# A minibinder against a Burkholderiales DUF1036 domain-containing protein

Target sequence: MSRLWVPVATLALAQAALAAEQGYDFVACTHAQRTMIEAGSETVAFGVEVWGIVSSSTTKFWEGASTHCAGYIRITQGRPVGKGTCKWLTAGGDSAVGDFEYPASGEPSWTWASGTGALKGIQGSGTFRELFSAKPASEGTSQVCRHDWGRYTTP

Starting binder, 87 residues: DDQIRLARRHFRARLRGYKEKNPDIDDDLIDDLVDRMEDAFRDLRKDGFNPGDLIFGFAMRLGPPESADDTEDELEDKVDDYLDDYD

Here is the predicted structure of the unmutated complex.
């Protein structure tokens, strides 16, 4: 009933937990195309496809990254809920996939799911907020810049 | 105009959430802010906006009411700041 087991297991977990966290903090500007599903008196619902670019970043790694997303939004009494996924592709050719959520209550969230190259094994999460919008460039579209920030690890 | 009535309903429902959190917010302010959002939508509709776009964008800029503690002035400023994007 031995002291030998606890120290070994603890050291292994502690070593894994020491993987360095990295911050990300950038502005991305996007064009979105909407597919209307419902525009009724109780509910507005639509699918979205999004393309964009990181316009500024606190680190060079994310500068000029592109993004492509798909998801859905449902709005009831002014409250949006929804989910989707995005791929981010860095200027250096590394990529990552993650998920966004507009929950039934609380703030929007982002979760990193998988990656390639320097982003292989990415784990982490963050949030985002809209900074500003433009008048739509054509019917059924939107153009918005958002602040995206959070933390992640890579092995 | 069915689009206008739809949009007003969603704008009002969202704004009432802030008053539920802070009852000192005057009903007259809520009515005025809904009218401002309607006026903006009438103009933006000419440029291809539909009610869903403005309702979604409005919700995203104001944030969830259940975590807000806005005064009247703070709520009015949020709505005005959002609408300024389109002037």
């Amino acid at each position: 009933m031995s002291r030998l087991w606890v120290p070994v297991a603890t050291l292994a977990l502690a070593q894994a937990a020491l993987a360095a966290e990295q911050g990300y903090d950038f502005v991305a500007c996007t064009h979105a195309q909407r597919t209307m599903i419902e525009a009724g008196s109780e509910t507005v619902a639509f699918g979205v496809e999004v393309w964009g670019i990181v316009s500024s970043s606190t680190t060079k790694f994310w500068e000029g990254a592109s993004t492509h997303c798909a998801g859905y939004i449902r709005i009831t009494q002014g409250r949006p809920v929804g989910k989707g996924t995005c791929k981010w592709l860095t200027a250096g050719g590394d990529s990552a996939v993650g998920d966004f959520e507009y929950p039934a209550s609380g703030e929007p969230s982002w979760t990193w799911a998988s990656g390639t190259g320097a982003l292989k094994g990415i784990q982490g999460s963050g949030t985002f907020r809209e900074l500003f919008s433009a008048k739509p460039a054509s019917e059924g579209t939107s153009q918005v810049c958002r602040h995206d920030w959070g933390r992640y690890t890579t092995p | 105009d069915d689009q206008i009535r739809l949009a007003r309903r969603h704008f009002r429902a969202r704004l009432r959430g802030y008053k539920e959190k802070n009852p000192d917010i005057d009903d007259d302010l809520i009515d005025d802010l809904v009218d401002r959002m309607e006026d903006a939508f009438r103009d933006l509709r000419k440029d291809g906006f539909n009610p869903g776009d403005l309702i979604f964008g409005f919700a995203m800029r104001l944030g969830p009411p259940e975590s807000a503690d806005d005064t009247e002035d703070e709520l009015e400023d949020k709505v005005d700041d959002y609408l300024d994007d389109y002037d």

## The site

Binder helix 3 lies across target strands bearing Arg34, Phe46, Ile73, Ile75, Pro80 and Tyr102. Helix 1 meets the target's Gly40–Ser41 and Gln77–Gly78 loops, while helix 4 runs along its Phe132–Lys135 stretch. All structures and outcomes here come from computation, not measurement.

## Helix 4 and the inner face of the binder

Step 1 makes Y86Q in the starting design, the current lead. Binder Tyr86 hydrogen-bonds to target Ser133 and packs on Ala134 and Lys135. The binder bearing Y86Q is predicted to fall far short of the lead. No reliable pose emerges, perhaps because glutamine lacks the ring's broad packing surface.

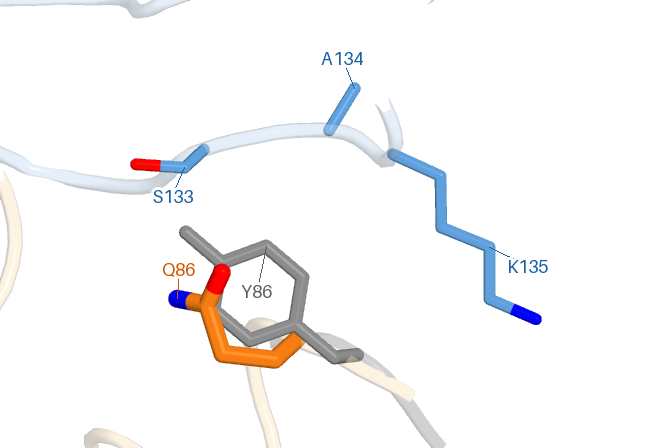
Y86Q overlaid on the earlier pose near target Ser133, Ala134 and Lys135, with the old side chain gray, the new one orange and target residues blue. Here and below, any dashes link polar atoms that lie close in one sampled model; the text follows the consensus of the predictions, so the two can differ.

Step 2 is L54F+Y86Q, pairing the same replacement of Tyr86 with one at helix 3's Leu54, which has no steady target contact. The expected effect on affinity is strongly detrimental. The pose is again uncertain, so Phe54 does not compensate for Gln86.

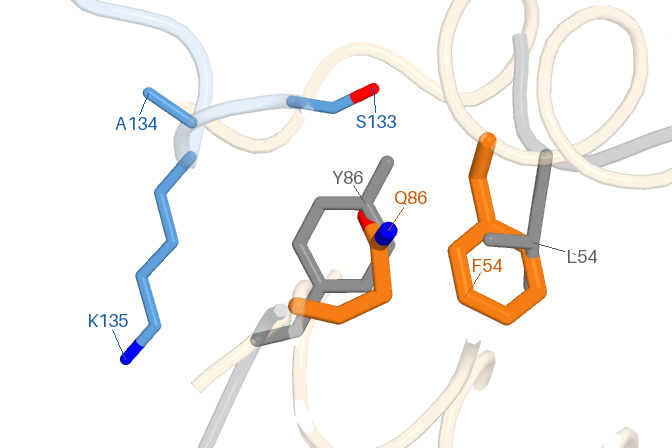
L54F+Y86Q overlaid on the earlier pose, with target Ser133, Ala134 and Lys135.

Step 3 tries L54F alone, enlarging a residue that has no consistent hold on the target. Following this edit, the binder is predicted to bind far less tightly than the current lead. It has no dependable pose, and lost Leu54 contacts cannot explain that.

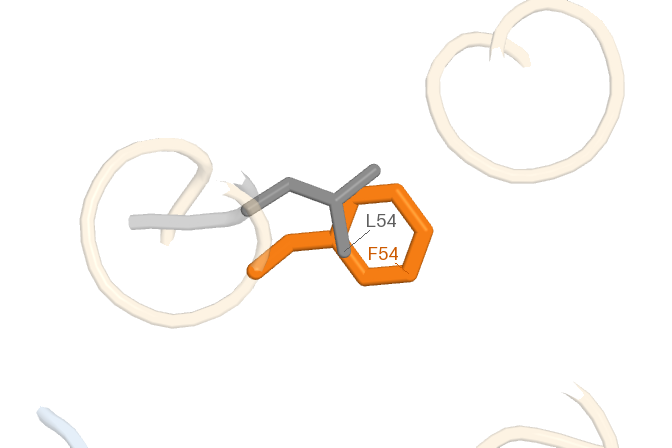
L54F overlaid on the earlier pose, with no target residue close enough to draw.

## Contacts with the target's loops

Step 4 makes E66Q in the binder loop after helix 3. Glu66 forms a salt bridge with target Arg79, packs on Ser105 and hydrogen-bonds to the Gly106 backbone. When you put E66Q into the binder, predicted affinity falls sharply. No convincing complex forms in the model. Glutamine keeps the size but drops the charge, suggesting that the starting design depends on that charge.

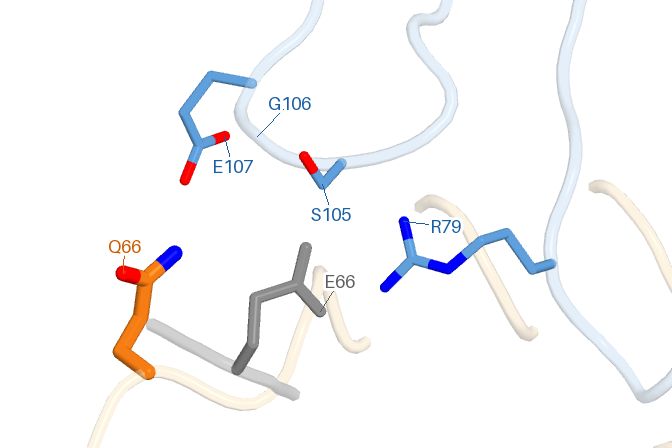
E66Q overlaid on the earlier pose, with target Arg79, Ser105, Gly106 and Glu107.

Step 5 is L6Q+S67Y. Binder Leu6 in helix 1 rests on target Gly40 and Ser41, and loop residue Ser67 only grazes Glu107. This variant is predicted to underperform the current lead by a wide margin, and its placement is uncertain. A polar residue at 6 or added bulk at 67 could be responsible.

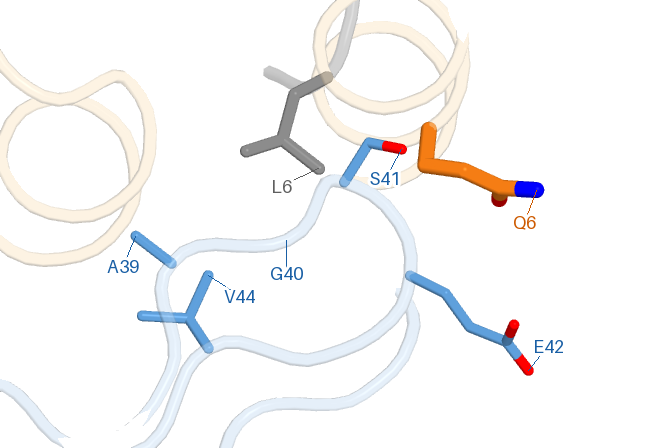
L6Q with target Ala39, Gly40, Ser41, Glu42 and Val44.

Step 6 is L6I+G52I. Leu6 still lies against the Gly40–Ser41 loop, while binder Gly52 in helix 3 just brushes target Val44 and Ile75. The computed effect on affinity is beneficial, and this becomes the current lead. Ile6 keeps leucine's contacts, and Ile52 packs on target Ala39 and Val44. Binder Arg9 now packs on Ser41, and His10 gains hydrogen bonds to the Gly40 and Ser41 backbone. Filling the space beside glycine plausibly helps, though neither edit is tested alone.

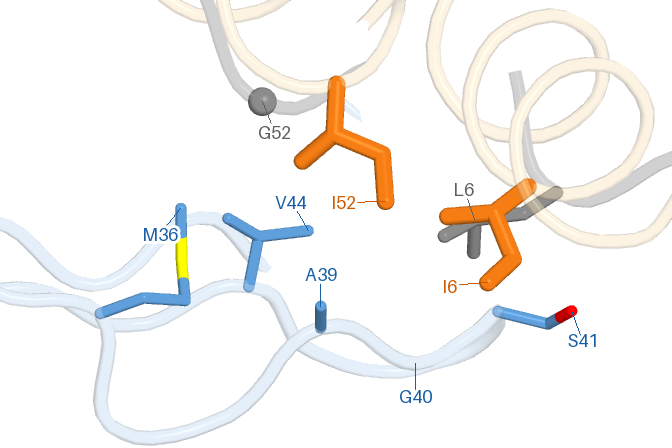
L6I+G52I with target Met36, Ala39, Gly40, Ser41 and Val44.

## Helix 3 across the strands

Step 7 returns to L54F, now alongside Ile6 and Ile52, where Leu54 still lacks a steady target contact. Following the edit, the binder is expected to bind more tightly, and it takes over as the current lead. Phe54 reaches target Pro136, and binder Phe49 gains packing on Lys135. Aromatic rings pack well on proline, but the contrast with step 3 suggests this one helps only once the earlier edits have settled the pose.

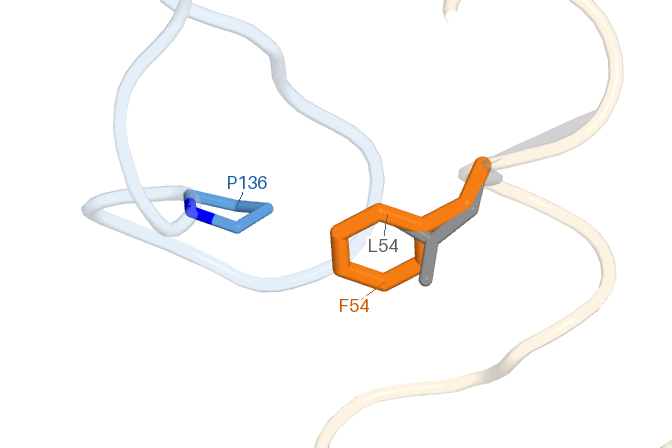
L54F with target Pro136.

Step 8 makes R61H, where binder Arg61 packs on target Glu130. With histidine there, predicted affinity falls. His61 hydrogen-bonds to Glu130, but binder Asp53 loses its backbone hydrogen bond to target Arg34. The longer, positively charged arginine may better suit its acidic neighbor.

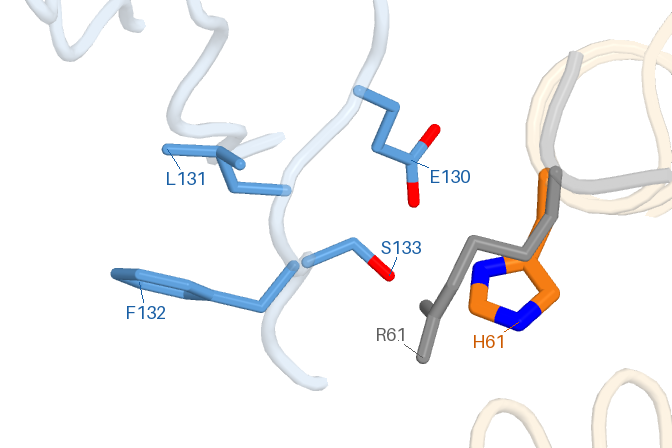
R61H with target Glu130, Leu131, Phe132 and Ser133.

Step 9 makes D53R. Binder Asp53 hydrogen-bonds through its backbone to target Arg34. The binder bearing D53R is predicted to underperform the current lead. Arg53 keeps that bond, packs on target Met36 and Gly140 and forms a salt bridge with Glu139, while binder Phe49 loses Lys135. Extra bulk and positive charge near Arg34 may outweigh the new contacts.

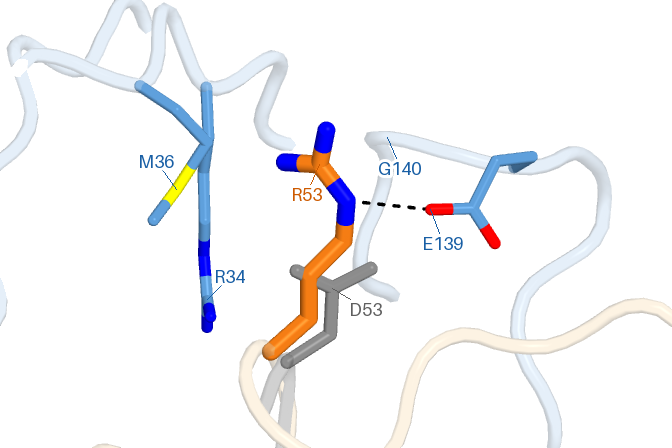
D53R with target Arg34, Met36, Glu139 and Gly140.

Step 10 makes F56E. Binder Phe56 packs on target Phe46, Ile73, Ile75, Pro80 and Tyr102. The expected effect on affinity is beneficial, giving a new current lead. Glu56 retains the Phe46 contact and forms a salt bridge with target Arg34, while binder Ile52 loses Ala39. Although the patch is largely hydrophobic, pairing with the arginine at its edge appears to be worth more than the ring's packing.

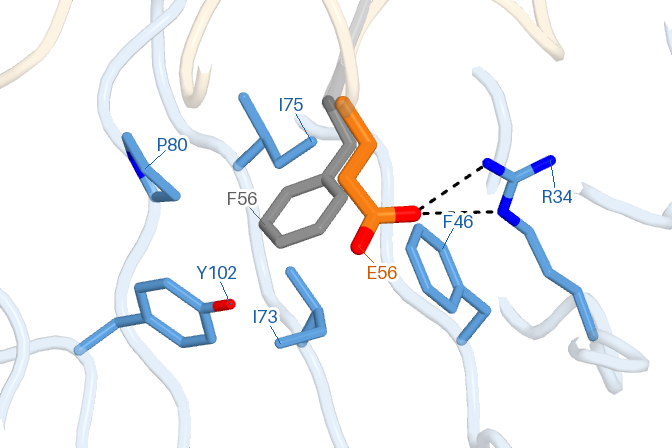
F56E with target Arg34, Phe46, Ile73, Ile75, Pro80 and Tyr102.

Step 11 makes D53F. In the current lead, Asp53 has a salt bridge as well as its backbone bond to target Arg34, and hydrogen-bonds to the Gly140 backbone. Following D53F, the binder is predicted to bind less tightly. Phe53 keeps the backbone bond to Arg34 and packs on Arg34, Met36, Phe46 and Gly140. The salt bridge and Gly140 bond vanish, as does binder Asn50's bond to Glu139, and contacts shift at His10 and Glu56. Packing seems a poor substitute for this polar network.

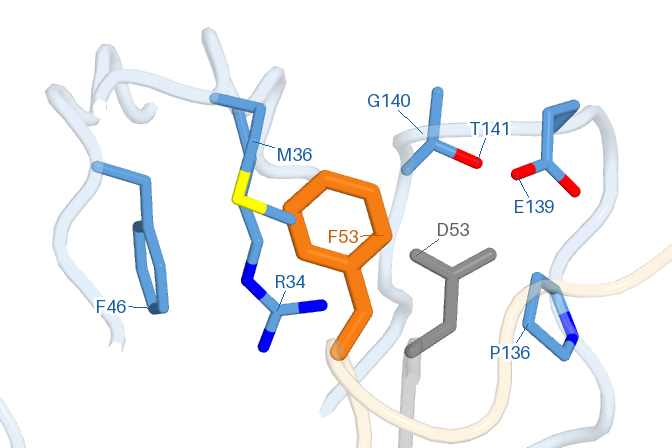
D53F with target Arg34, Met36, Phe46, Pro136, Glu139, Gly140 and Thr141.

## The Lys135 edge and the center of the site

Step 12 is F49Y+Y86F. Binder loop residue Phe49 packs on target Lys135 and Pro136, while Tyr86 bonds to Ser133 and packs on Ala134 and Lys135. With both edits in place, predicted affinity rises, and the variant becomes the current lead. Tyr49 keeps the same partners, and Phe86 packs along Ser133–Lys135 without the hydrogen bond. Binder Met60 gains Ile73 and Asp85 gains packing on Ser133, while Glu66 loses its Arg79 salt bridge. Neither edit can take sole credit, but together with step 1 this suggests that the ring at 86 matters more than its hydroxyl.

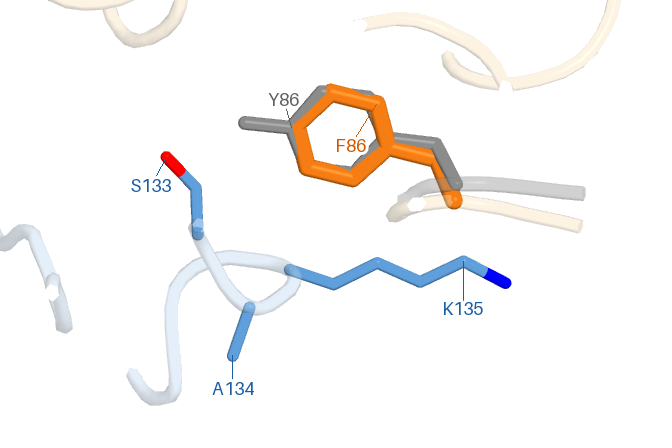
Y86F with target Ser133, Ala134 and Lys135.

Step 13 is D53E+A59I, both in helix 3. Asp53 holds target Arg34 and the Gly140 backbone, and Ala59 sits on Pro80. The binder bearing this pair is predicted to trail the current lead. Glu53 keeps the hydrogen bonds but loses the salt bridge and approaches the like-charged target Glu139, which binder Asn50 no longer contacts. Ile59 adds packing on Ile75 and Gly78, while binder His10 loses its packing on Gly78. Either an overlong acid or crowding at 59 could explain the decline.

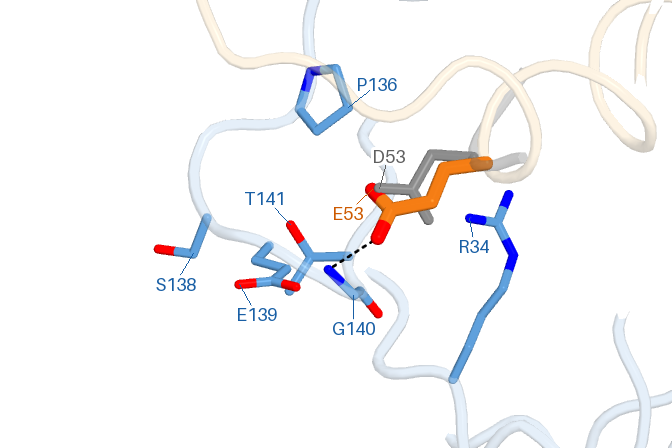
D53E with target Arg34, Pro136, Ser138, Glu139, Gly140 and Thr141.

Step 14 is Y49R+M60P. Binder Tyr49 lies on target Lys135 and Pro136, and Met60 packs on Ile73, Pro80, Tyr102 and Glu130. The computed effect on affinity is severely detrimental, with no trustworthy pose. Proline may distort helix 3 and arginine may repel Lys135, but their effects cannot be separated.

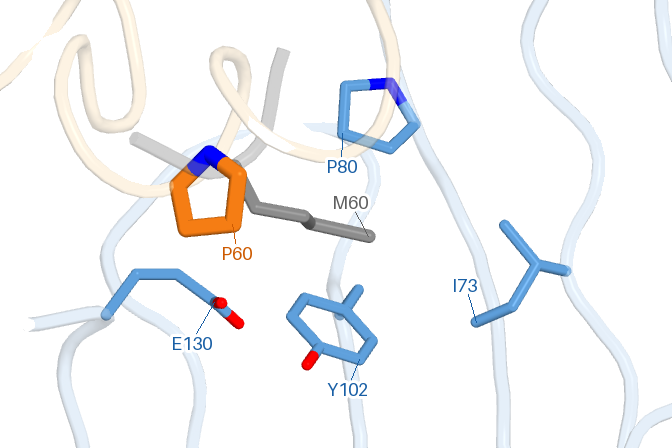
M60P overlaid on the earlier pose, with target Ile73, Pro80, Tyr102 and Glu130.

Step 15 makes D85L in helix 4. Binder Asp85 packs on target Phe132 and Ser133 and hydrogen-bonds to the Ser133 backbone. Following D85L, the binder is expected to bind less tightly than the current lead. Leu85 contacts Ala134 and Lys135 instead, while binder Met60 loses Glu130 and Glu66 loses Gly106. Leucine's side chain cannot hydrogen-bond, which probably removes an anchor.

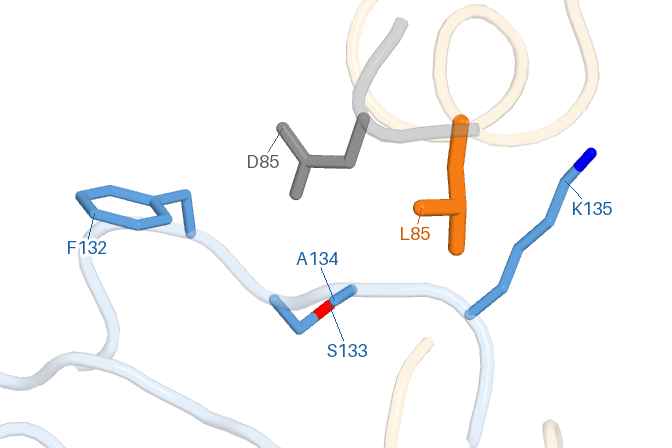
D85L with target Phe132, Ser133, Ala134 and Lys135.

## What the target wants

The best design is the lead from step 12, carrying L6I+F49Y+G52I+L54F+F56E+Y86F. It is predicted to bind far better than the start, with a confidently modelled interface.

Final sequence: DDQIRIARRHFRARLRGYKEKNPDIDDDLIDDLVDRMEDAFRDLRKDGYNPIDFIEGFAMRLGPPESADDTEDELEDKVDDYLDDFD

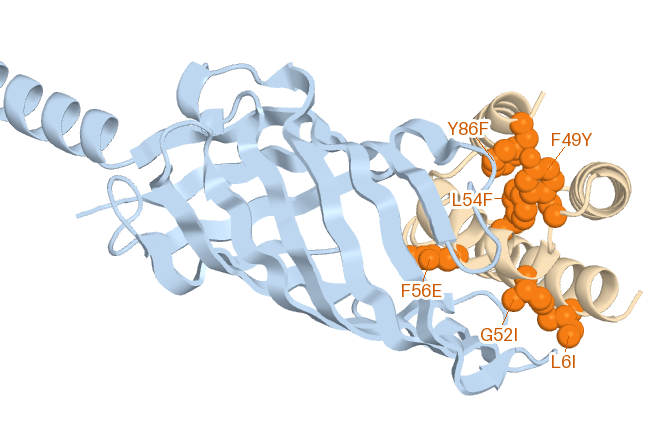
The final complex, with the target pale blue, the binder pale orange and side chains that differ from the start as orange spheres.

The predictions favor acidic binder residues facing target Arg34: a short aspartate at 53 and glutamate at 56. They favor aromatic rings at 49, 54 and 86 along target Ser133–Pro136, with Asp85 bonding to the backbone there, although Phe54 helps only after L6I+G52I. In the best design, binder Ile6 and His10 hold the Gly40–Ser41 loop, Met60 covers the hydrophobic center and Arg61 lies against Glu130. Ile52 comes with a favored pair but shows no steady contact in the final model.

The predictions disfavor arginine or phenylalanine at 53, histidine at 61, leucine at 85 and, in the starting design, glutamine at 66 or 86. The pairs L6Q+S67Y, D53E+A59I and Y49R+M60P are also disfavored, without a single culprit established. Well-placed charges and hydrogen bonds appear to matter more here than simply touching more of the target.